The target was an arthropod histone deacetylase domain-containing protein.

Target sequence: MSSGTDDDKEEDSPQREVNPSVPISRDRLPIVYRPEYGVKFLGLQKLHPFDAAKGGNIYRLLKTNGLIRNDEDVYSPDEITLEDLLKVHTKRYIDSLKWSLNVAKIAEIPPLLFVPNCFVQRSYLRPMRFQTSGSILAARAALQSGLGWAINLGGGFHHCSADRGGGFCPYADITLTVKMLQASGNGIDRILIVDLDAHQGNGYARDLMNDTGVFIMDMYNYRIYPRDHTAK

Starting minibinder sequence: GLAKKAKERVDYAIDLFLSGSKKNKLGYKYDSDSSLSVSISIDDDNDIKISFSSSSDDDKFSNIILIRVKKKNKKSKLVIIFLLNFF

Modelled complex:
């Protein structure tokens, strides 16, 4: 008698690629960006020190300097799906984002408490889902482009873990990227994370601190947010 | 200063990583009024280069992700993910 052939061998299935419609070419610089990365709350986003415009400003500088001639020269990620988010995030955490109170806490912008969640979804969380997908696409581009590197002009949500967000970080793009690399079948041996942000990278650390395939180097100012004892 | 220390510590972490060290975490804590800036350049061979500097002018931050892939041997690869605050 078979021992649970119908138990759904979910994780034994071939890993499906995030952004399946985005081809990687050796003729393009592996820069990942799209305008939908932009978070705009009619100025409310300015209440947090996170610079939501930085990716777009860098993109425009790249075009001005001639490194990118038109929008087809960059890789434009699709929005990350719920199915892919749930490969790392708990369903409970993802469901909590349907409540503006919880998002206000994550973004550290109290007035979001009074904003209907549909607007919070459209103006904050959806842009962040594009940026999250962009980090995963950058990993694929780094593997496939022939140059051995890629840049996402967004993401880096190092305060978000599988079951908790904070510090303006609603999705664990770093953990997702690591897990996708590990499952990719591309012979990934080990992964080093070098975190040079002044804030402690506590989110991915909580997810990955016991993963022997992951090496974390984090250089940070210990006097400021988040001062996370568990992630040290 | 801070930029020089950052370069030294990043170089050390990369050397440990590439050497196959079983150590899997390095935390470097500092207490400084300066902020670290990172510059990225792309050379004529389309290789990426990273340099470090200090600045006191930028009161906003966001991370950008740089991913680098290194071949370990014909069948395996090492990946380095940089979380950078630059420009």
């Amino acid at each position: 008698m078979s021992s649970g052939t119908d138990d759904d061998k979910e994780e034994d299935s071939p890993q499906r690629e995030v952004n399946p419609s985005v081809p990687i070419s050796r003729d393009r610089l592996p820069i990942v960006y799209r305008p939908e990365y932009g978070v705009k709350f009619l100025g409310l986003q300015k209440l947090h020190p996170f610079d939501a415009a930085k990716g777009g400003n860098i993109y425009r500088l790249l075009k001005t300097n001639g490194l990118i001639r038109n929008d087809e020269d960059v890789y434009s990620p699709d929005e990350i799906t719920l199915e892919d988010l749930l490969k790392v995030h708990t369903k409970r955490y993802i469901d909590s984002l349907k409540w503006s109170l919880n998002v206000a806490k994550i973004a550290e912008i109290p007035p979001l408490l009074f904003v209907p969640n549909c607007f919070v979804q459209r103006s904050y969380l959806r842009p962040m889902r594009f940026q999250t997908s962009g980090s995963i696409l950058a990993a694929r581009a780094a593997l496939q482009s022939g140059l051995g590197w890629a840049i996402n002009l967004g993401g880096g949500f190092h305060h978000c873990s599988a079951d908790r967000g904070g510090g303006f970080c609603p999705y664990a793009d770093i953990t997702l990227t690591v897990k996708m690399l590990q499952a990719s079948g591309n012979g990934i041996d080990r992964i080093l994370i070098v975190d040079l942000d002044a804030h402690q990278g506590n989110g991915y650390a909580r997810d990955l601190m016991n993963d022997t395939g992951v090496f974390i180097m984090d250089m940070y100012n210990y006097r400021i947010y988040p001062r996370d004892h568990t992630a040290k | 200063g801070l930029a020089k220390k950052a370069k030294e510590r990043v170089d050390y972490a990369i050397d440990l990583f590439l050497s196959g060290s079983k150590k899997n975490k390095l935390g470097y804590k500092y207490d400084s009024d300066s902020s670290l800036s990172v510059s990225i350049s792309i050379d004529d061979d389309n290789d990426i280069k990273i340099s470090f500097s200090s600045s006191s002018d930028d009161d906003k931050f966001s991370n950008i992700i740089l991913i680098r892939v290194k071949k370990k041997n014909k069948k395996s690869k090492l990946v380095i993910i940089f979380l950078l605050n630059f420009f």

All structures and binding effects described here were predicted by computation, not measured.

## Round 1: Y30→Q and I65→H

Binder Y30 lay against target M219, Y220 and N221, while binder I65 paired its backbone with target N152 and touched G156. Bearing both edits, the binder was predicted to bind far less strongly. H65 hydrogen-bonded to target S135, but Q30 kept only Y220 and lost a backbone bond to Y222. Weaker strand pairing may have contributed, though neither edit was tested alone.

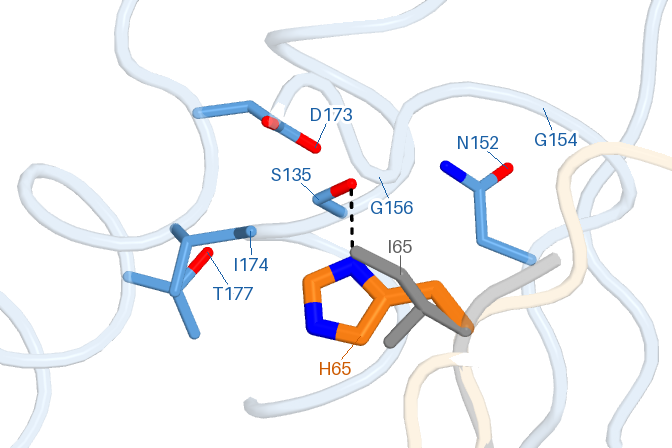
I65→H near target S135 and N152, with the old side chain gray, the new one orange and target residues blue. The close-ups each come from a single predicted structure, whose polar contacts are dashed; the text goes by what most predictions agree on, which may be fewer bonds.

## Round 2: Y30→I and I65→W

The same binder residues, beside target M219–N221 and G156 respectively, were replaced with hydrophobic alternatives. This variant bound much worse in the prediction. I30 kept the tyrosine's contacts, and W65 reached target S135, I174 and T177. Those contacts did not explain the loss, although both rounds were consistent with a ring fitting poorly at binder position 65.

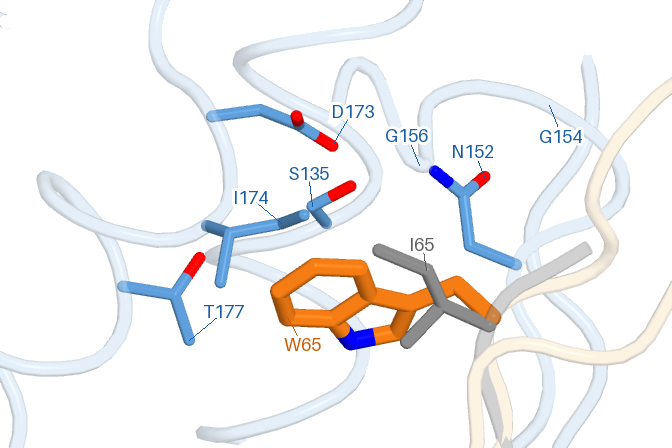
I65→W among target S135, N152, I174 and T177.

## Round 3: F17→L and L83→I

Binder F17, on the helix, covered target R190, I191, L192 and F215; binder L83, on strand 5, met target H158, I174, D195 and Y204. Given these edits, predicted binding dropped sharply. L17 lost target I191 and the hydrogen bond to R190, and I83 lost H158. Leucine probably covered less of the patch than the ring, while isoleucine's branch near the backbone may have fitted awkwardly.

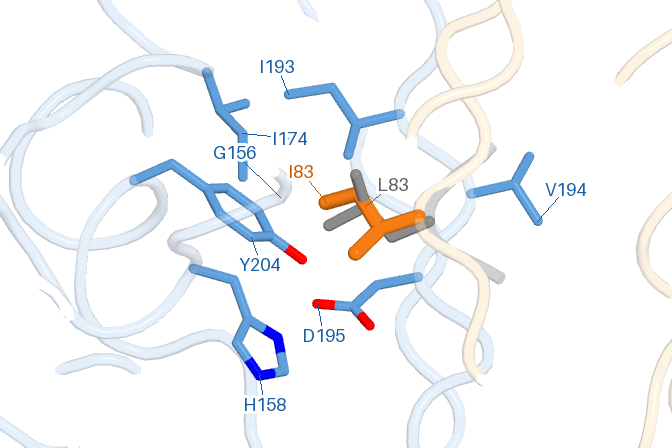
L83→I beside target H158, I174, D195 and Y204.

## Round 4: L36→I and K72→N

Binder L36, on strand 2, rested on target L196, and binder K72, on strand 4, formed a salt bridge with target D189. The pair appeared beneficial to predicted binding and was carried forward as the parent sequence. I36 touched both target L196 and M219, whereas N72 only grazed D189 and R190. Broader hydrophobic packing may have outweighed the lost salt bridge, but the edits were not separated.

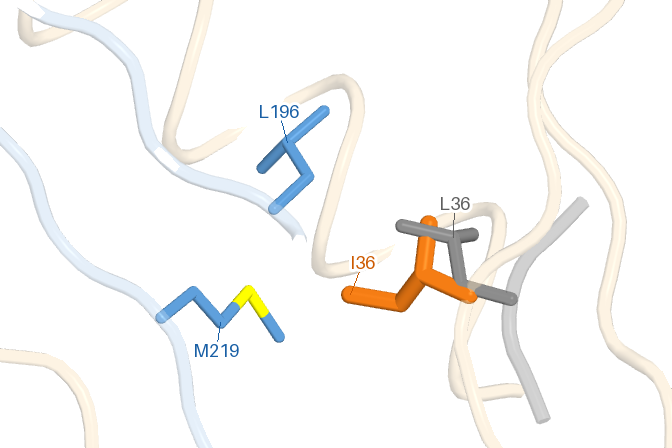
L36→I with target L196 and M219.

## Round 5: F17→L and L78→N

Binder F17 spanned target R190–L192 and F215, and binder L78, on strand 5, also leaned on R190. With both substitutions, the binder was expected to bind far less strongly than the parent sequence. L17 retained only target R190 and L192, while N78 traded packing for a hydrogen bond to the R190 backbone. Thinning two nonpolar contacts around one patch was a plausible cause.

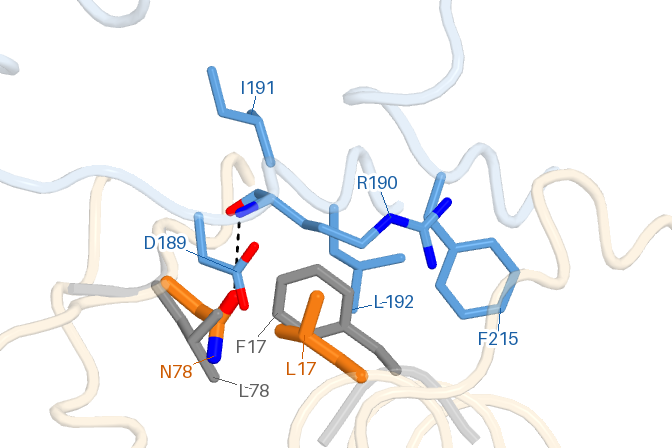
F17→L and L78→N around target R190, L192 and F215.

## Round 6: S32→A and V79→A

The backbone of binder loop residue S32 bonded to target N221. Binder V79, on strand 5, nestled against target L181, I188 and I191 and paired with R190 and L192. The double-alanine variant was modelled as binding much worse. A32 kept its bond, but the binder shifted, leaving A79 against target A142 and L143 without its strand pairing. Valine's bulk had probably helped hold that strand in place.

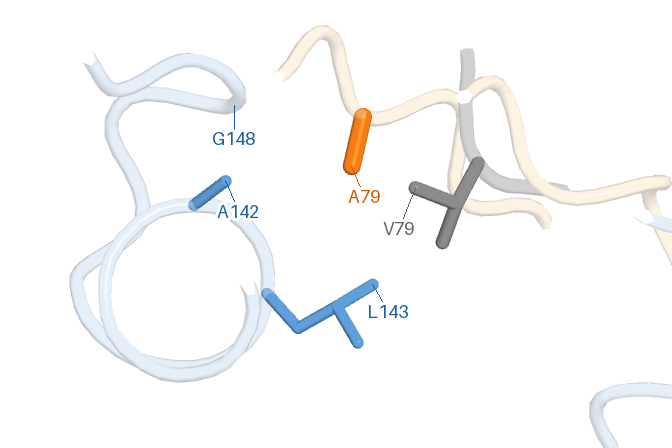
V79→A near target A142, L143 and G148, with the old binder laid onto the new pose.

## Round 7: N24→G and F52→M

Binder loop residue N24 bonded to the backbones of target V214 and I216 and touched F215; binder F52, on strand 3, sat on target L196. Computed binding fell with these edits. M52 still reached L196, but G24 kept only the backbone bond to I216. Losing the asparagine's contacts and loosening the loop offered a likely explanation, though methionine could also have contributed.

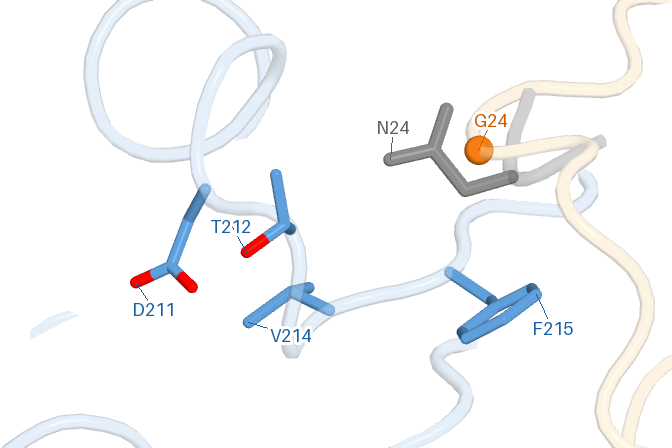
N24→G beside target V214 and F215.

## Round 8: A6→L and L83→I

Binder A6, on the helix, touched target M219, and binder L83 sat among target I174, I193, D195 and Y204. Together the edits appeared highly detrimental to predicted binding. Both new residues kept the same partners, so their contacts gave no clear reason. Elsewhere, binder V10 and Y28 lost target L196 and M217 respectively. L83→I had now featured in two large losses, though never alone.

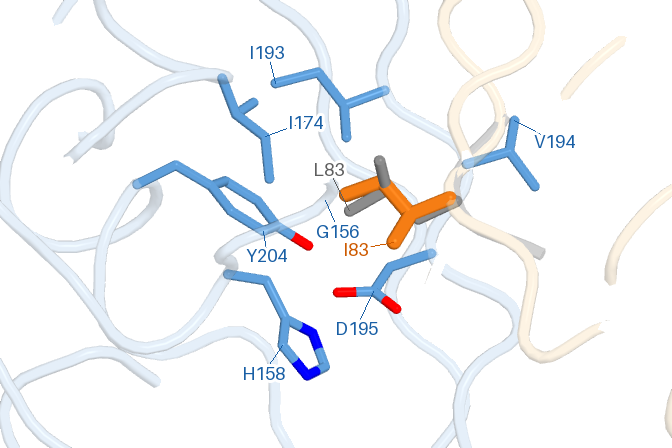
L83→I among target I174, I193, D195 and Y204.

## Round 9: N24→R and N63→K

Binder N24 lay along target V214–I216, while binder N63, on strand 4, bonded to the target G156 backbone and touched D197. Carrying these edits, the binder was predicted to bind more strongly, and it became the parent sequence. R24 added hydrogen bonds to the backbones of target M209 and D211, plus contact with T212. K63 left G156, bonded to H158 and formed a salt bridge with D197. Long, positive side chains plausibly suited these backbone oxygens and the acidic site, with either or both responsible.

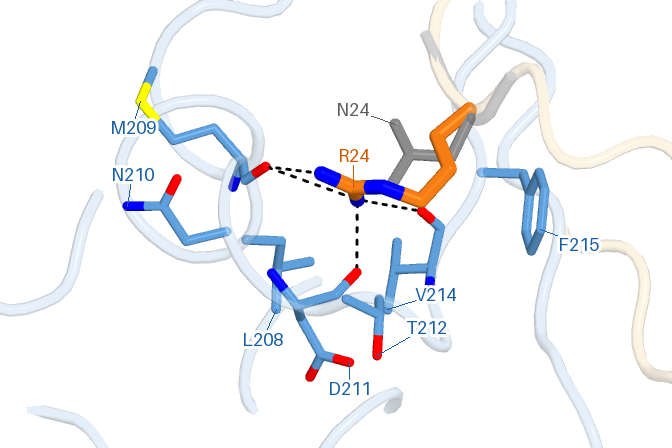
N24→R beside target M209, D211, T212 and V214.

## Round 10: F17→L and K25→R

Binder F17 still covered target R190–L192 and F215; binder K25, on strand 1, touched target I216 and bonded to the A231 backbone. The variant was computed to bind worse than the new parent sequence. R25 reproduced the lysine's contacts, whereas L17 again lost target I191, which suggested that the missing ring was the cost.

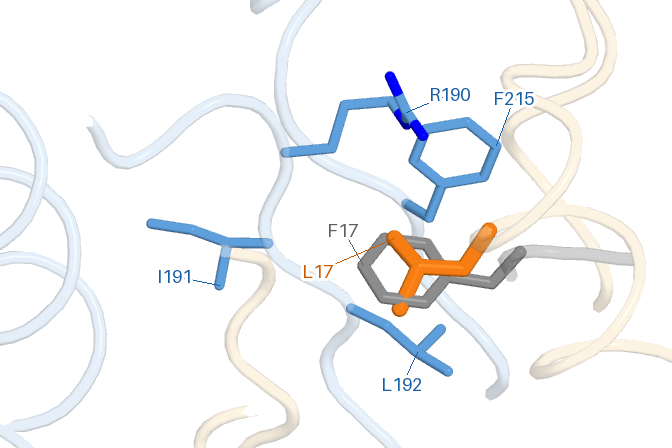
F17→L against target R190, I191, L192 and F215.

## Round 11: K25→R and D59→S

Binder K25 contacted target I216 and A231, while binder loop residue D59 had no lasting partner. Given this pair, predicted binding stayed about level. R25 kept the same contacts, and S59 likewise found no steady partner. This apparent tolerance of arginine strengthened the case against F17→L in the previous round.

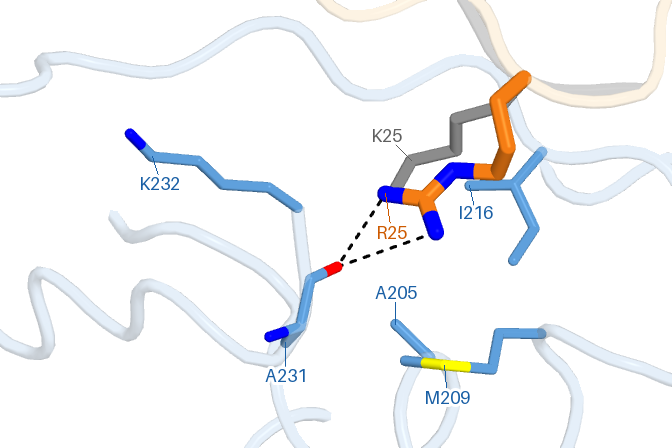
K25→R near target I216 and A231.

## Round 12: L78→N and L83→N

Binder L78 rested on target D189 and R190, and binder L83 on target I174, I193, D195 and Y204. The two asparagines appeared largely inconsequential for modelled binding. N78 only brushed R190, but N83 kept its strand pairing and hydrogen-bonded to target H158 and D195. In this partly polar pocket, the new bonds may have offset lost packing.

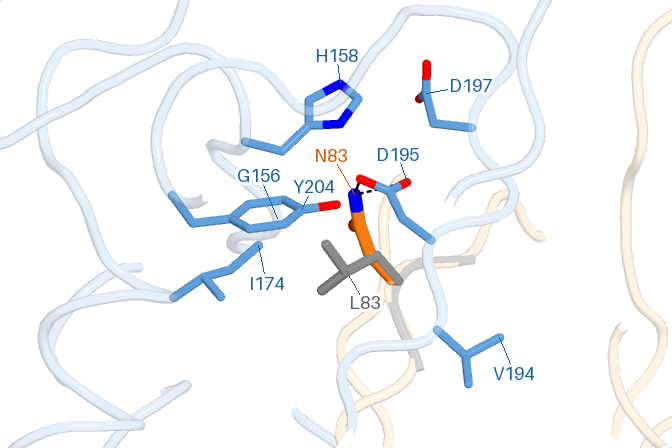
L83→N among target H158, I174 and D195.

## Round 13: I42→V and L78→N

Binder I42, on strand 2, pressed against target W149, and binder L78 against target D189 and R190. Bearing these edits, the binder was expected to bind less strongly. V42 still met W149, N78 hardly reached R190, and binder N46 and I48 lost target L29 and I151 respectively. Reduced packing, with no N83 bonds to compensate, was a possible reason.

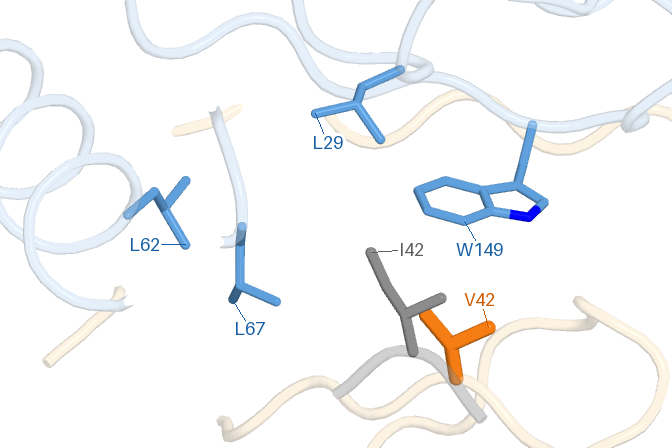
I42→V near target L29 and W149.

## Round 14: R68→E and L78→K

Binder R68, on strand 4, only skimmed target G148 and W149, while binder L78 lay on target D189 and R190. This variant bound far worse in the model. The binder shifted: E68 now grazed target R190 and I191, and K78 grazed G148, roughly exchanging neighbourhoods. The altered charges may have favored a different strand arrangement.

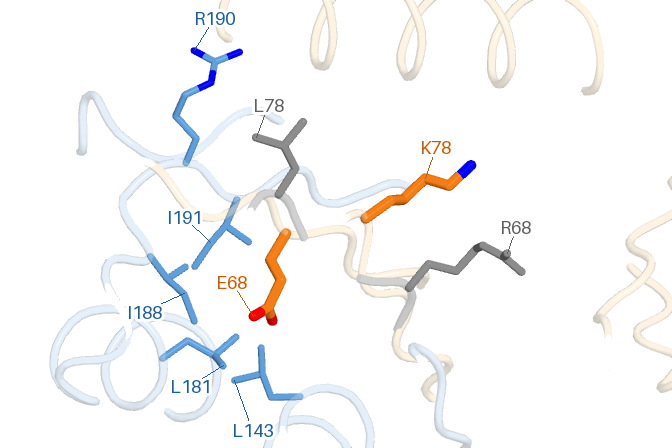
R68→E and L78→K with target L143, R190 and I191, the old binder laid onto the new pose.

## Round 15: R24→Q and L78→K

Binder R24 bonded to the backbones of target M209, D211 and V214, and binder L78 touched target D189 and R190. With these edits, predicted binding dropped. K78 formed a salt bridge with D189, but Q24 lost M209 and T212. Glutamine's shorter reach, the loss of leucine, or both probably cost more than the bridge returned.

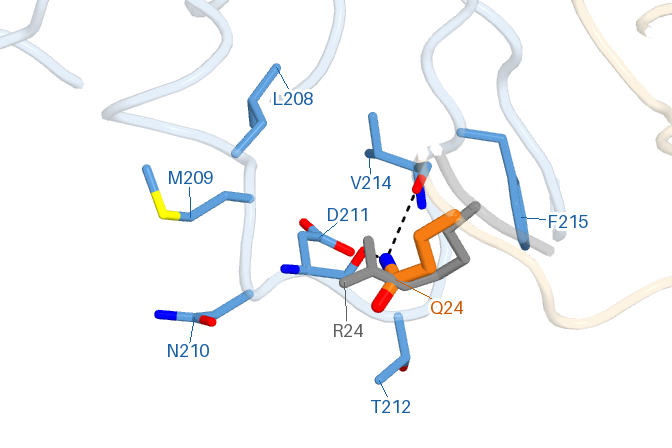
R24→Q beside target M209, D211, T212 and V214.

## What the predictions favored

The best design overall carried L36→I and K72→N from round 4, and N24→R and N63→K from round 9.

Final sequence: GLAKKAKERVDYAIDLFLSGSKKRKLGYKYDSDSSISVSISIDDDNDIKISFSSSSDDDKFSKIILIRVKKNNKKSKLVIIFLLNFF

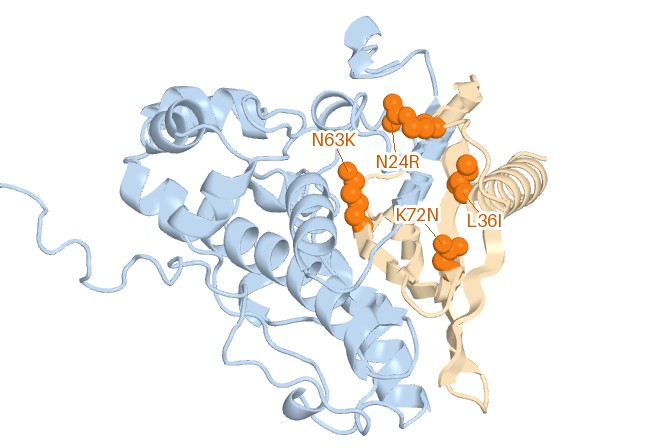
The final complex, with the target pale blue, the binder pale orange and side chains differing from the start as orange spheres.

The predictions favored a binder that paired backbones along three stretches: binder 24–30 with target I216–Y222, binder 65–69 with target G148–N152, and binder 77–83 with target G187–L196.

Around that framework, they favored hydrophobic binder side chains: an aromatic ring at 17 over target I191 and F215, valine at 79 against L181 and I188, and isoleucine at 36 across L196 and M219. At polar sites, the best design used long, positive side chains, with binder R24 reaching the target's M209–V214 backbone and binder K63 reaching D197. Binder position 83 accepted leucine or, alongside L78→N, asparagine; position 25 accepted lysine or arginine.

The models argued against shrinking binder 17 or 79, glycine or glutamine at 24, rings at 65, isoleucine at 83, and the combined charge changes at 68 and 78. No variant replacing binder L78 improved predicted binding. Because every round paired two edits, these single-position preferences remained inferences, with the ring at 17 the best supported.